# Reviewing a helical minibinder against a SnoaL-like domain-containing protein

The starting design is a 91-residue minibinder that lays its first helix across helices and loops of the target, a SnoaL-like domain-containing protein. All structures and binding outcomes here are computed, with no experimental measurement behind them.

Target sequence: MAEHPHAQLVRKGYEAFARGDMETLRGLMTSDCTQHVPGNHPLSGDYKGQDAIIGMYGRLAEETQGTMRAELMSLMVDGRGHVVAMHRFTADRNGKHLDENGCIVFRIVGDKATDLDECVEDIDRANEFWS

Starting design: SNMSDEEKEYAALIEELESLLVLINMYIGLYRIGEDKGDSEAAIKRQKRAIKNAEDTIKKLEKKFGDSKEAKKLIKETKKAIKELKKLLAQ

Predicted starting complex, target first:
């Protein structure tokens, strides 16, 4: 069964993230891509531009000692440039364990992502884990 | 659990090496795109420690679980990443 091209792009991104392949990740984003991380903790906020986003991913990996995993569960498309990715995020940090469903709403322009809006199942749990 | 001690040891070593590979690949990626906040002595020490931990984990897997197809594949990939990060750190 053929997957929609926008879903293929997002799947490639999740696979690259899983491997720590920052070069591939950078190539999947527009130069002005923005990602929003929800919550009120040191990693929350807006990351504007490829460099800021990749730097934040590096912080996630270091803070969790490489234990972070974003398991892609499903992809939904509208065919007009939105993709909703449902995932399970797990990680260990400072003796705590996070296991949380979440999603990212992607906006695709051409063959690249230009906006990533992240949602998490429990903002209080995210705040506690990353603080 | 119903897992044997050996099965628990294998699972822990595989999970640890997978985590170290992700971390090493992230360090490599940051160097290659010019995004490296780790110019400090402390950041370099953390990167070298990740390499040492990965090398130690590989040795344990090779010694006791060397026939595992899964372990062989992960070890090969991790050794490649270690070599690359060592090269970047030597610059």
């Amino acid at each position: 069964m053929a997957e929609h091209p926008h879903a293929q792009l997002v799947r490639k991104g999740y696979e690259a993230f899983a491997r720590g392949d920052m070069e591939t990740l950078r190539g999947l984003m527009t130069s002005d891509c923005t990602q929003h991380v929800p919550g009120n903790h040191p990693l929350s906020g807006d990351y504007k531009g490829q460099d800021a986003i990749i730097g934040m991913y590096g912080r996630l990996a270091e803070e969790t000692q490489g234990t972070m995993r974003a398991e892609l569960m499903s992809l939904m498309v509208d065919g007009r440039g939105h993709v909703v990715a449902m995932h399970r995020f797990t990680a260990d940090r400072n003796g705590k364990h996070l296991d949380e469903n979440g999603c990212i709403v992607f906006r695709i322009v051409g063959d690249k992502a230009t906006d990533l809006d992240e949602c998490v199942e429990d903002i209080d749990r995210a705040n506690e884990f990353w603080s | 659990s119903n897992m044997s001690d050996e099965e628990k040891e294998y699972a822990a070593l595989i999970e640890e090496l997978e985590s170290l590979l992700v971390l090493i690949n992230m360090y490599i990626g940051l160097y290659r795109i010019g995004e490296d906040k780790g110019d400090s002595e402390a950041a370099i020490k953390r990167q070298k420690r990740a390499i040492k931990n990965a090398e130690d984990t590989i040795k344990k897997l090779e010694k006791k679980f060397g026939d595992s197809k899964e372990a062989k594949k992960l070890i090969k990939e991790t050794k490649k990443a270690i070599k690359e990060l060592k090269k970047l750190l030597a610059q």

At one end of the interface, binder Ser19 rests on target Gly66 and Thr67 and hydrogen-bonds to Arg69, while binder Leu23 lies against target Ala61 and Gln65. In the middle, binder Asn25 hydrogen-bonds to the backbone of target Arg19, and binder Met26 covers target Gly20, Met22 and Ala61. Target Glu62 takes a hydrogen bond from binder Tyr27 and a salt bridge from Arg46 on the binder's second helix. At the far end, binder Leu30 and Ile33 meet target Ile54, and binder Glu35 sits near the like-charged target Asp51.

## Met26Pro

In the Met26Pro variant, the predicted interaction with the target is weakened. Methionine fills the middle of the interface, and with proline the binder has no reliable placement. Proline probably both removes packing and disturbs the first helix, since it cannot donate a backbone hydrogen bond. The starting design remains the working design.

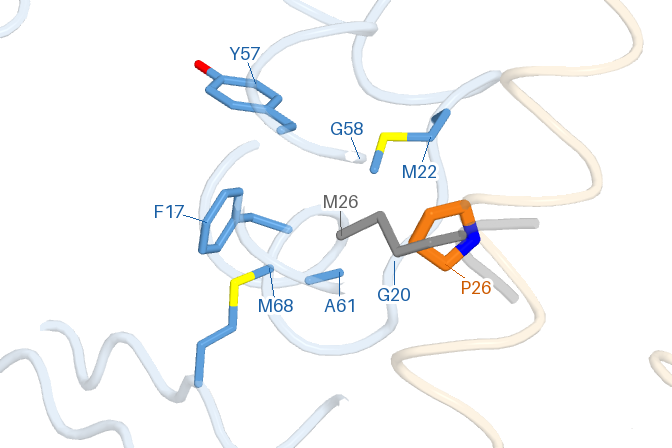
Met26Pro near target Gly20, Met22 and Ala61, with the old side chain in gray, the new one in orange and target residues in blue. In every panel, a dashed line is a polar contact in that particular model; the text follows the consensus of the predictions, so the two can differ.

## Glu77Asp

The binder bearing Glu77Asp is predicted to engage the target about as tightly as the working design does. Neither acid makes a lasting target contact from this position on the third helix, which may explain why shortening it matters little. Glu77 stays.

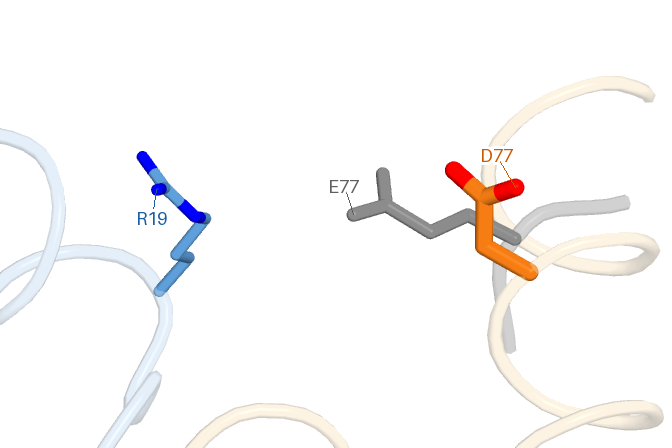
Glu77Asp, shown with target Arg19.

## Val22Gln and Leu30His

Predicted affinity following Val22Gln and Leu30His turns out far lower. Binder Val22 only grazes target Ala18, Gly20 and Gly66, while Leu30 makes a hydrophobic contact with target Ile54. With both made polar, no dependable binding arrangement emerges. Burying polar groups may be costly here, but either mutation could be responsible. Both are dropped.

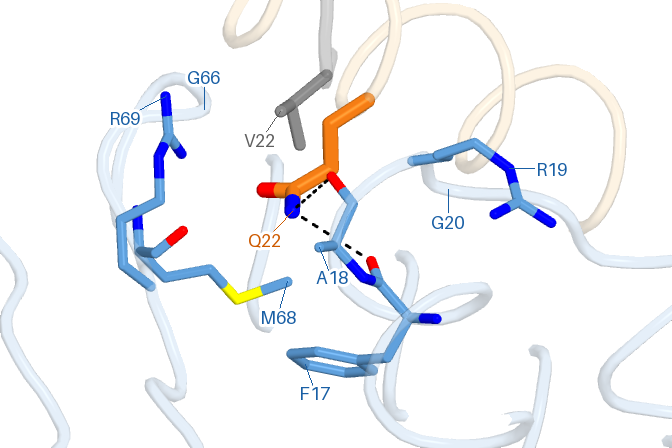
Val22Gln near target Ala18, Gly20 and Gly66.

## Glu15Pro

In the Glu15Pro variant, the modelled interaction is essentially preserved. Glutamate and proline alike only brush target Arg69. This peripheral part of the first helix seems to tolerate proline better than the central position 26 does. The mutation is not kept.

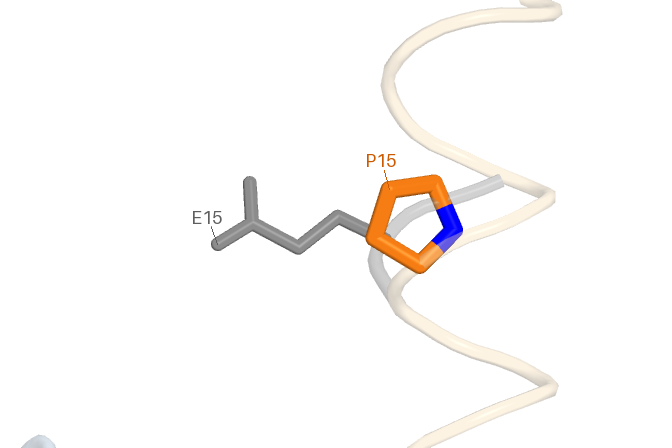
Glu15Pro, with no target residue near enough to be drawn.

## Ser19Thr and Glu77Lys

The binder bearing Ser19Thr and Glu77Lys is expected to engage the target far less tightly than the working design does, and it cannot be placed with confidence. Threonine retains a hydroxyl like the one that bonds to target Arg69, but its extra methyl may crowd the target loop at Gly66 and Thr67. Binder position 77 lacks steady contacts, making it the less likely cause, although its charge reversal is not tested alone. Neither is kept.

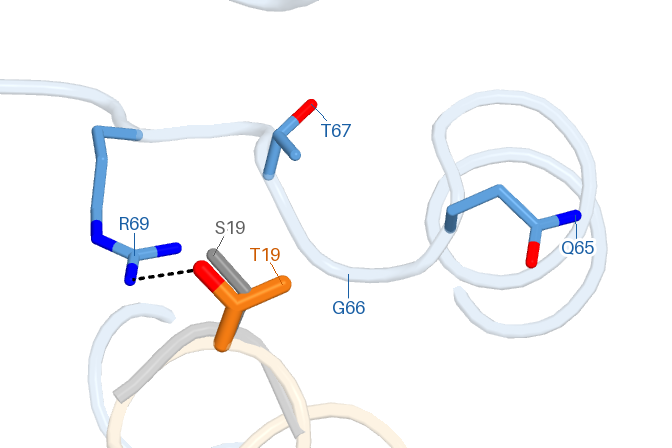
Ser19Thr beside target Gly66, Thr67 and Arg69.

## Tyr27Leu

Computed affinity following Tyr27Leu turns out higher. Leucine gives up tyrosine's hydrogen bond to target Glu62 and packs against that residue instead, while binder Met26 gains contact with target Phe17 and Tyr57. The smaller side chain may let the first helix settle closer, outweighing the lost bond. This variant becomes the working design.

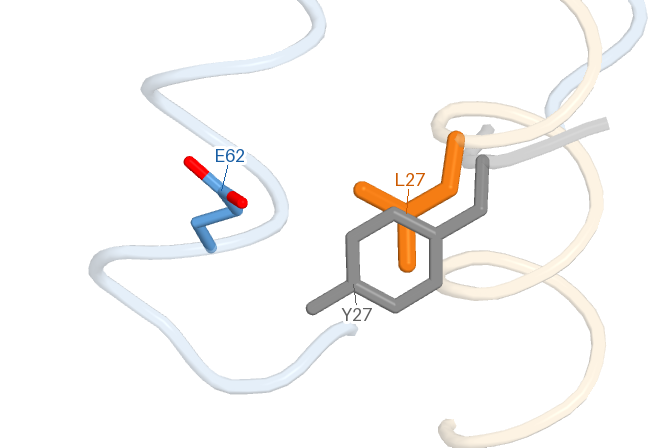
Tyr27Leu beside target Glu62.

## Met26Val

In the Met26Val variant, the predicted interaction is strengthened. Valine lacks methionine's reach to target Phe17, Tyr57 and Gly58, but still covers Gly20, Met22 and Ala61, and its backbone now hydrogen-bonds to that of Gly20. Farther along, binder Arg32, Ile33 and Glu35 gain packing against target Glu23, Arg26 and Asp51, respectively. A compact side chain plausibly seats the whole helix better. Val26 joins Leu27 in the working design.

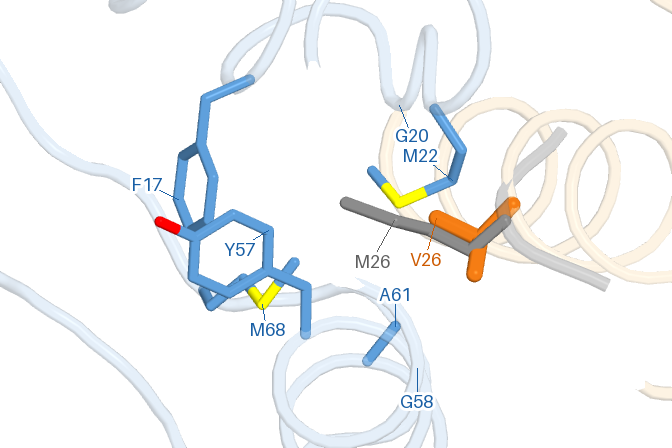
Met26Val among target Phe17, Gly20, Met22, Tyr57 and Ala61.

## Val22Glu and Asn25His

The binder bearing Val22Glu and Asn25His is predicted to hold the target far less tightly than the working design does. Binder Val22 skims the target around Arg19 and Gly20, where Asn25 makes its hydrogen bond, and the variant finds no convincing placement. Larger side chains may not fit so near the target backbone, though the two effects cannot be separated. Both mutations are discarded.

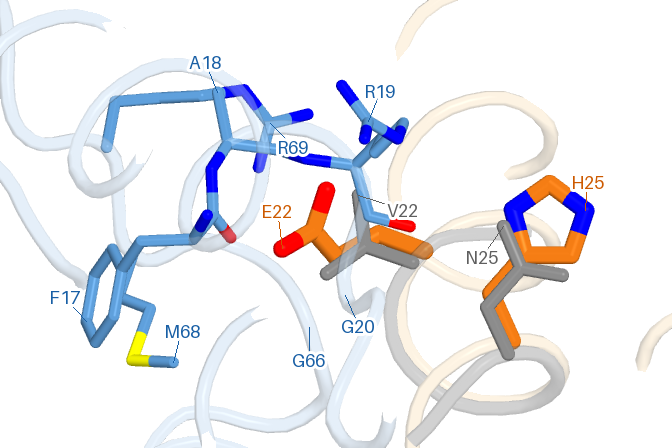
Val22Glu and Asn25His near target Ala18, Arg19 and Gly20.

## Asn25Glu and Arg32Glu

Modelled affinity following Asn25Glu and Arg32Glu turns out far lower. Binder Glu25 still lies against target Gly20, but its carboxylate cannot donate a hydrogen bond to the Arg19 backbone. Binder Glu32 puts a negative charge beside target Glu23, and binder Glu35 loses its packing on target Asp51. Both the missing bond and the repulsion may contribute. The working design stands.

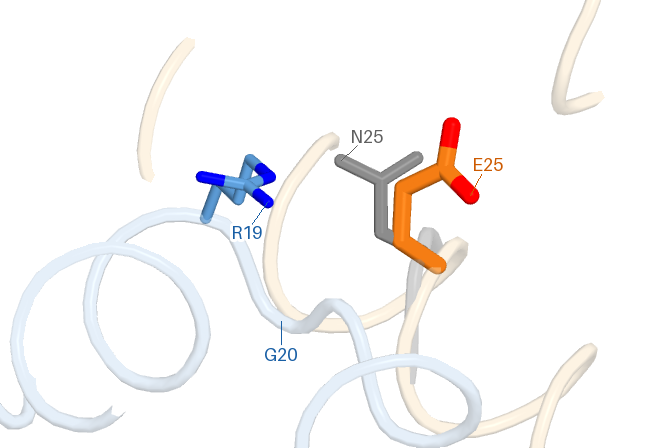
Asn25Glu beside target Arg19 and Gly20.

## Asp36Tyr

In the Asp36Tyr variant, the computed interaction is about the same. Aspartate in this binder loop has no persistent target contact, and tyrosine only just reaches target Glu62, apparently too lightly to matter. Asp36 stays.

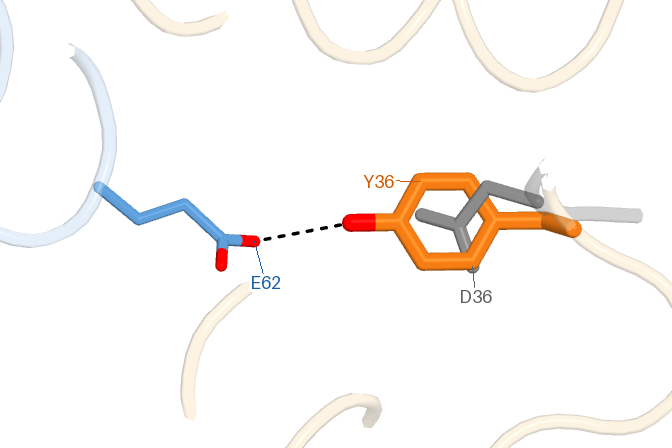
Asp36Tyr, shown with target Glu62.

## Val26Ile and Glu35Met

The binder bearing Val26Ile and Glu35Met is expected to engage the target far less tightly than the working design does. No trustworthy placement remains, so contacts cannot establish why. Isoleucine's extra carbon might disturb the close backbone approach to target Gly20, but the methionine that replaces glutamate near target Asp51 could also contribute. Neither is carried forward.

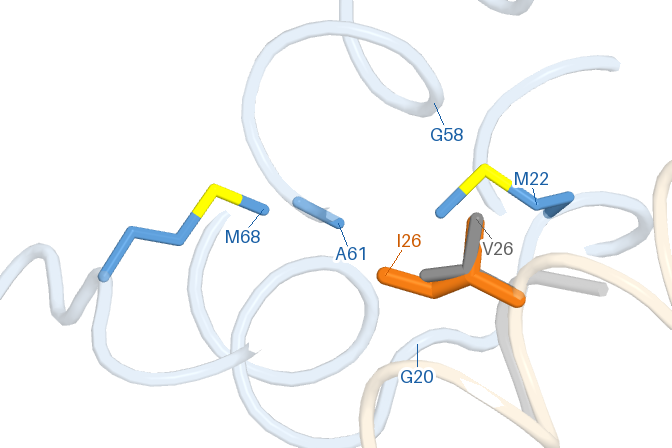
Val26Ile near target Gly20, Met22 and Ala61.

## Ile33Val and Glu35Asp

Predicted affinity following Ile33Val and Glu35Asp turns out lower. Binder Val33 keeps target Arg26 but loses Ile54, binder Asp35 scarcely reaches target Asp51, and binder Val26 loses target Met22. Shortening both side chains seems to leave this end underpacked, and the pair is dropped.

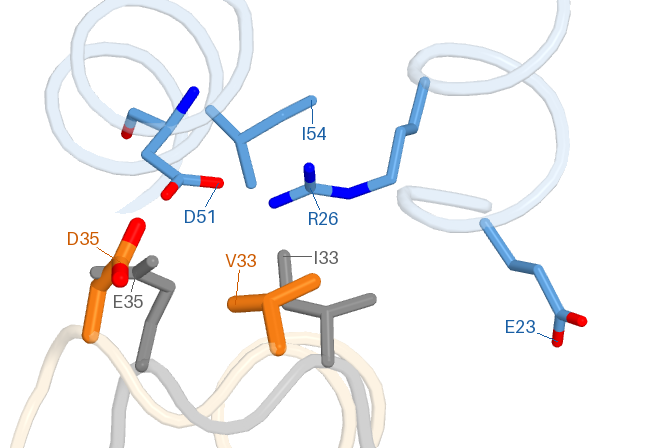
Ile33Val and Glu35Asp near target Arg26, Asp51 and Ile54.

## Asn25Asp and Arg32Lys

In the variant with Asn25Asp and Arg32Lys, the modelled interaction is weakened. Aspartate matches asparagine in size but lacks its donor group, and it only grazes target Arg19 and Gly20. Lysine keeps the positive charge yet loses contact with target Glu23. Either loss could explain the result, and both mutations are set aside.

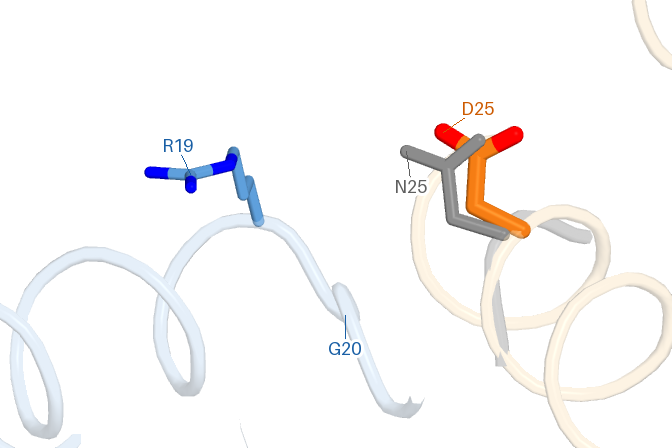
Asn25Asp beside target Arg19 and Gly20.

## Val22Ala and Leu23Asp

The binder bearing Val22Ala and Leu23Asp is predicted to engage the target far less tightly than the working design does, and its placement becomes uncertain. Binder Leu23 rests on target Ala61, Glu62 and Gln65, so aspartate would replace hydrophobic packing with an acid close to Glu62. That is a plausible cause, though trimming the lightly contacting binder Val22 may add to it. Neither is kept.

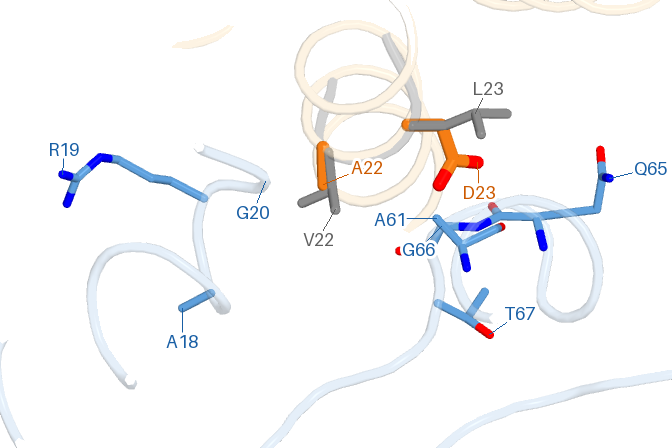
Leu23Asp and Val22Ala, laid onto the earlier design's pose, near target Gly20, Ala61 and Gln65.

## Val26Phe and Arg46Asn

Computed affinity following Val26Phe and Arg46Asn turns out lower. Phenylalanine adds contacts with target Phe17, Tyr57, Gly58 and Met68, but the backbone bond to Gly20 disappears, and asparagine forfeits the salt bridge to target Glu62. Binder Leu30 shifts from target Ile54 to Gly55, while binder Arg32 and Ile33 release target Glu23 and Arg26. The ring may prop the helix out of position, though the lost salt bridge could matter as much. The working design is unchanged.

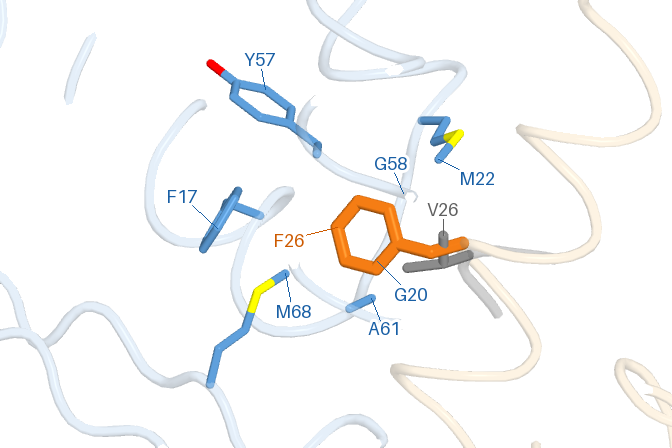
Val26Phe among target Phe17, Gly20, Tyr57 and Met68.

## Ile33Leu and Glu35Ile

In the variant with Ile33Leu and Glu35Ile, the predicted interaction is strengthened. Leucine, at the end of the first helix, keeps target Arg26 and trades Ile54 for Met22 and Glu23. From the adjoining loop, binder Ile35 takes over target Ile54 and packs against Asp51 without a like charge. Broader packing and less repulsion probably both help, although neither mutation is isolated. Both enter the working design.

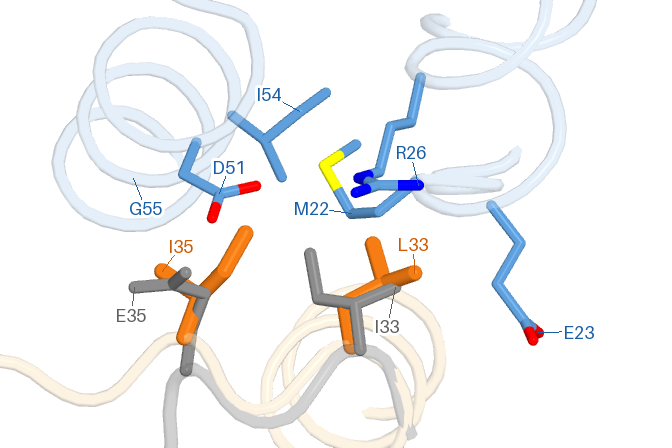
Ile33Leu and Glu35Ile near target Met22, Glu23, Arg26, Asp51 and Ile54.

## Leu33Tyr

The binder bearing Leu33Tyr is expected to engage the target less tightly than the working design does. Tyrosine keeps target Glu23 and Arg26 but loses Met22, and binder Arg32 no longer packs against target Glu23. The bulky ring seems a poorer fit beside the methionine, so Leu33 stays.

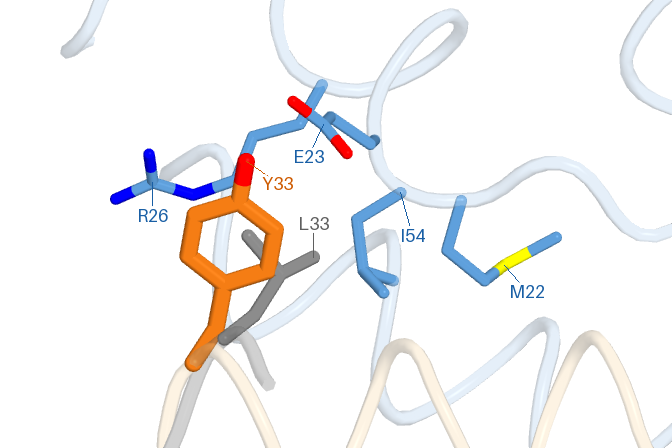
Leu33Tyr near target Met22, Glu23 and Arg26.

## Leu33Asp

Predicted affinity following Leu33Asp turns out lower. Aspartate gains a salt bridge to target Arg26 but loses Met22 and Glu23. Binder Arg32 also loses its packing and salt bridge with target Glu23, and binder Val26 its backbone bond to target Gly20. The new charge pair apparently cannot replace leucine's hydrophobic fit, and the mutation is dropped.

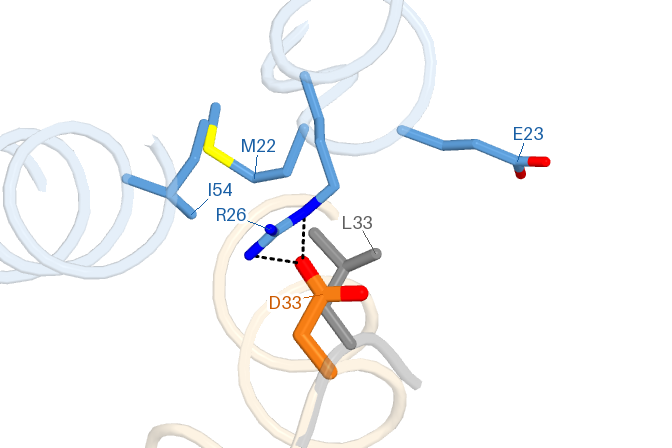
Leu33Asp near target Met22, Glu23 and Arg26.

## The design with Met26Val, Tyr27Leu, Ile33Leu and Glu35Ile

The best design overall carries these four mutations. Its predicted binding is far better than that of the starting design, and its interface is modelled with confidence.

Final design: SNMSDEEKEYAALIEELESLLVLINVLIGLYRLGIDKGDSEAAIKRQKRAIKNAEDTIKKLEKKFGDSKEAKKLIKETKKAIKELKKLLAQ

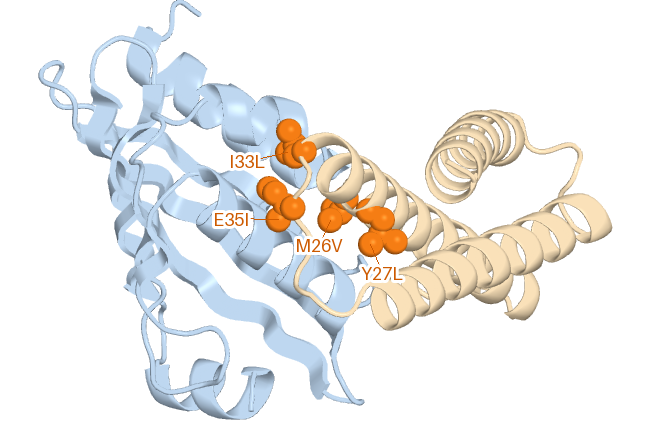
The whole final complex, with the target in pale blue, the binder in pale orange and the side chains that differ from the start as orange spheres.

## What this target wants from a binder

The predictions favor a helix seated closely over target Gly20, with mostly aliphatic side chains facing the target. At the center, they prefer valine at binder position 26, which permits a backbone hydrogen bond, and leucine at 27 against target Glu62. At the far end, they favor leucine at binder position 33, reaching target Met22, together with an uncharged isoleucine at 35 over target Asp51 and Ile54.

They also support keeping binder Val22, Leu23 and Leu30 for packing, Ser19 and Asn25 for hydrogen bonds to target Arg69 and the Arg19 backbone, and binder Arg32 and Arg46 opposite target Glu23 and Glu62. That evidence comes from paired mutations, so each residue's share is uncertain. The single mutations at binder positions 15, 36 and 77 make little predicted difference.

The predictions argue against proline in the middle of the interface, tyrosine or aspartate at binder position 33 and, more tentatively, acids facing the target's acidic residues. An added contact or salt bridge appears not to pay when it unsettles the rest of the helix.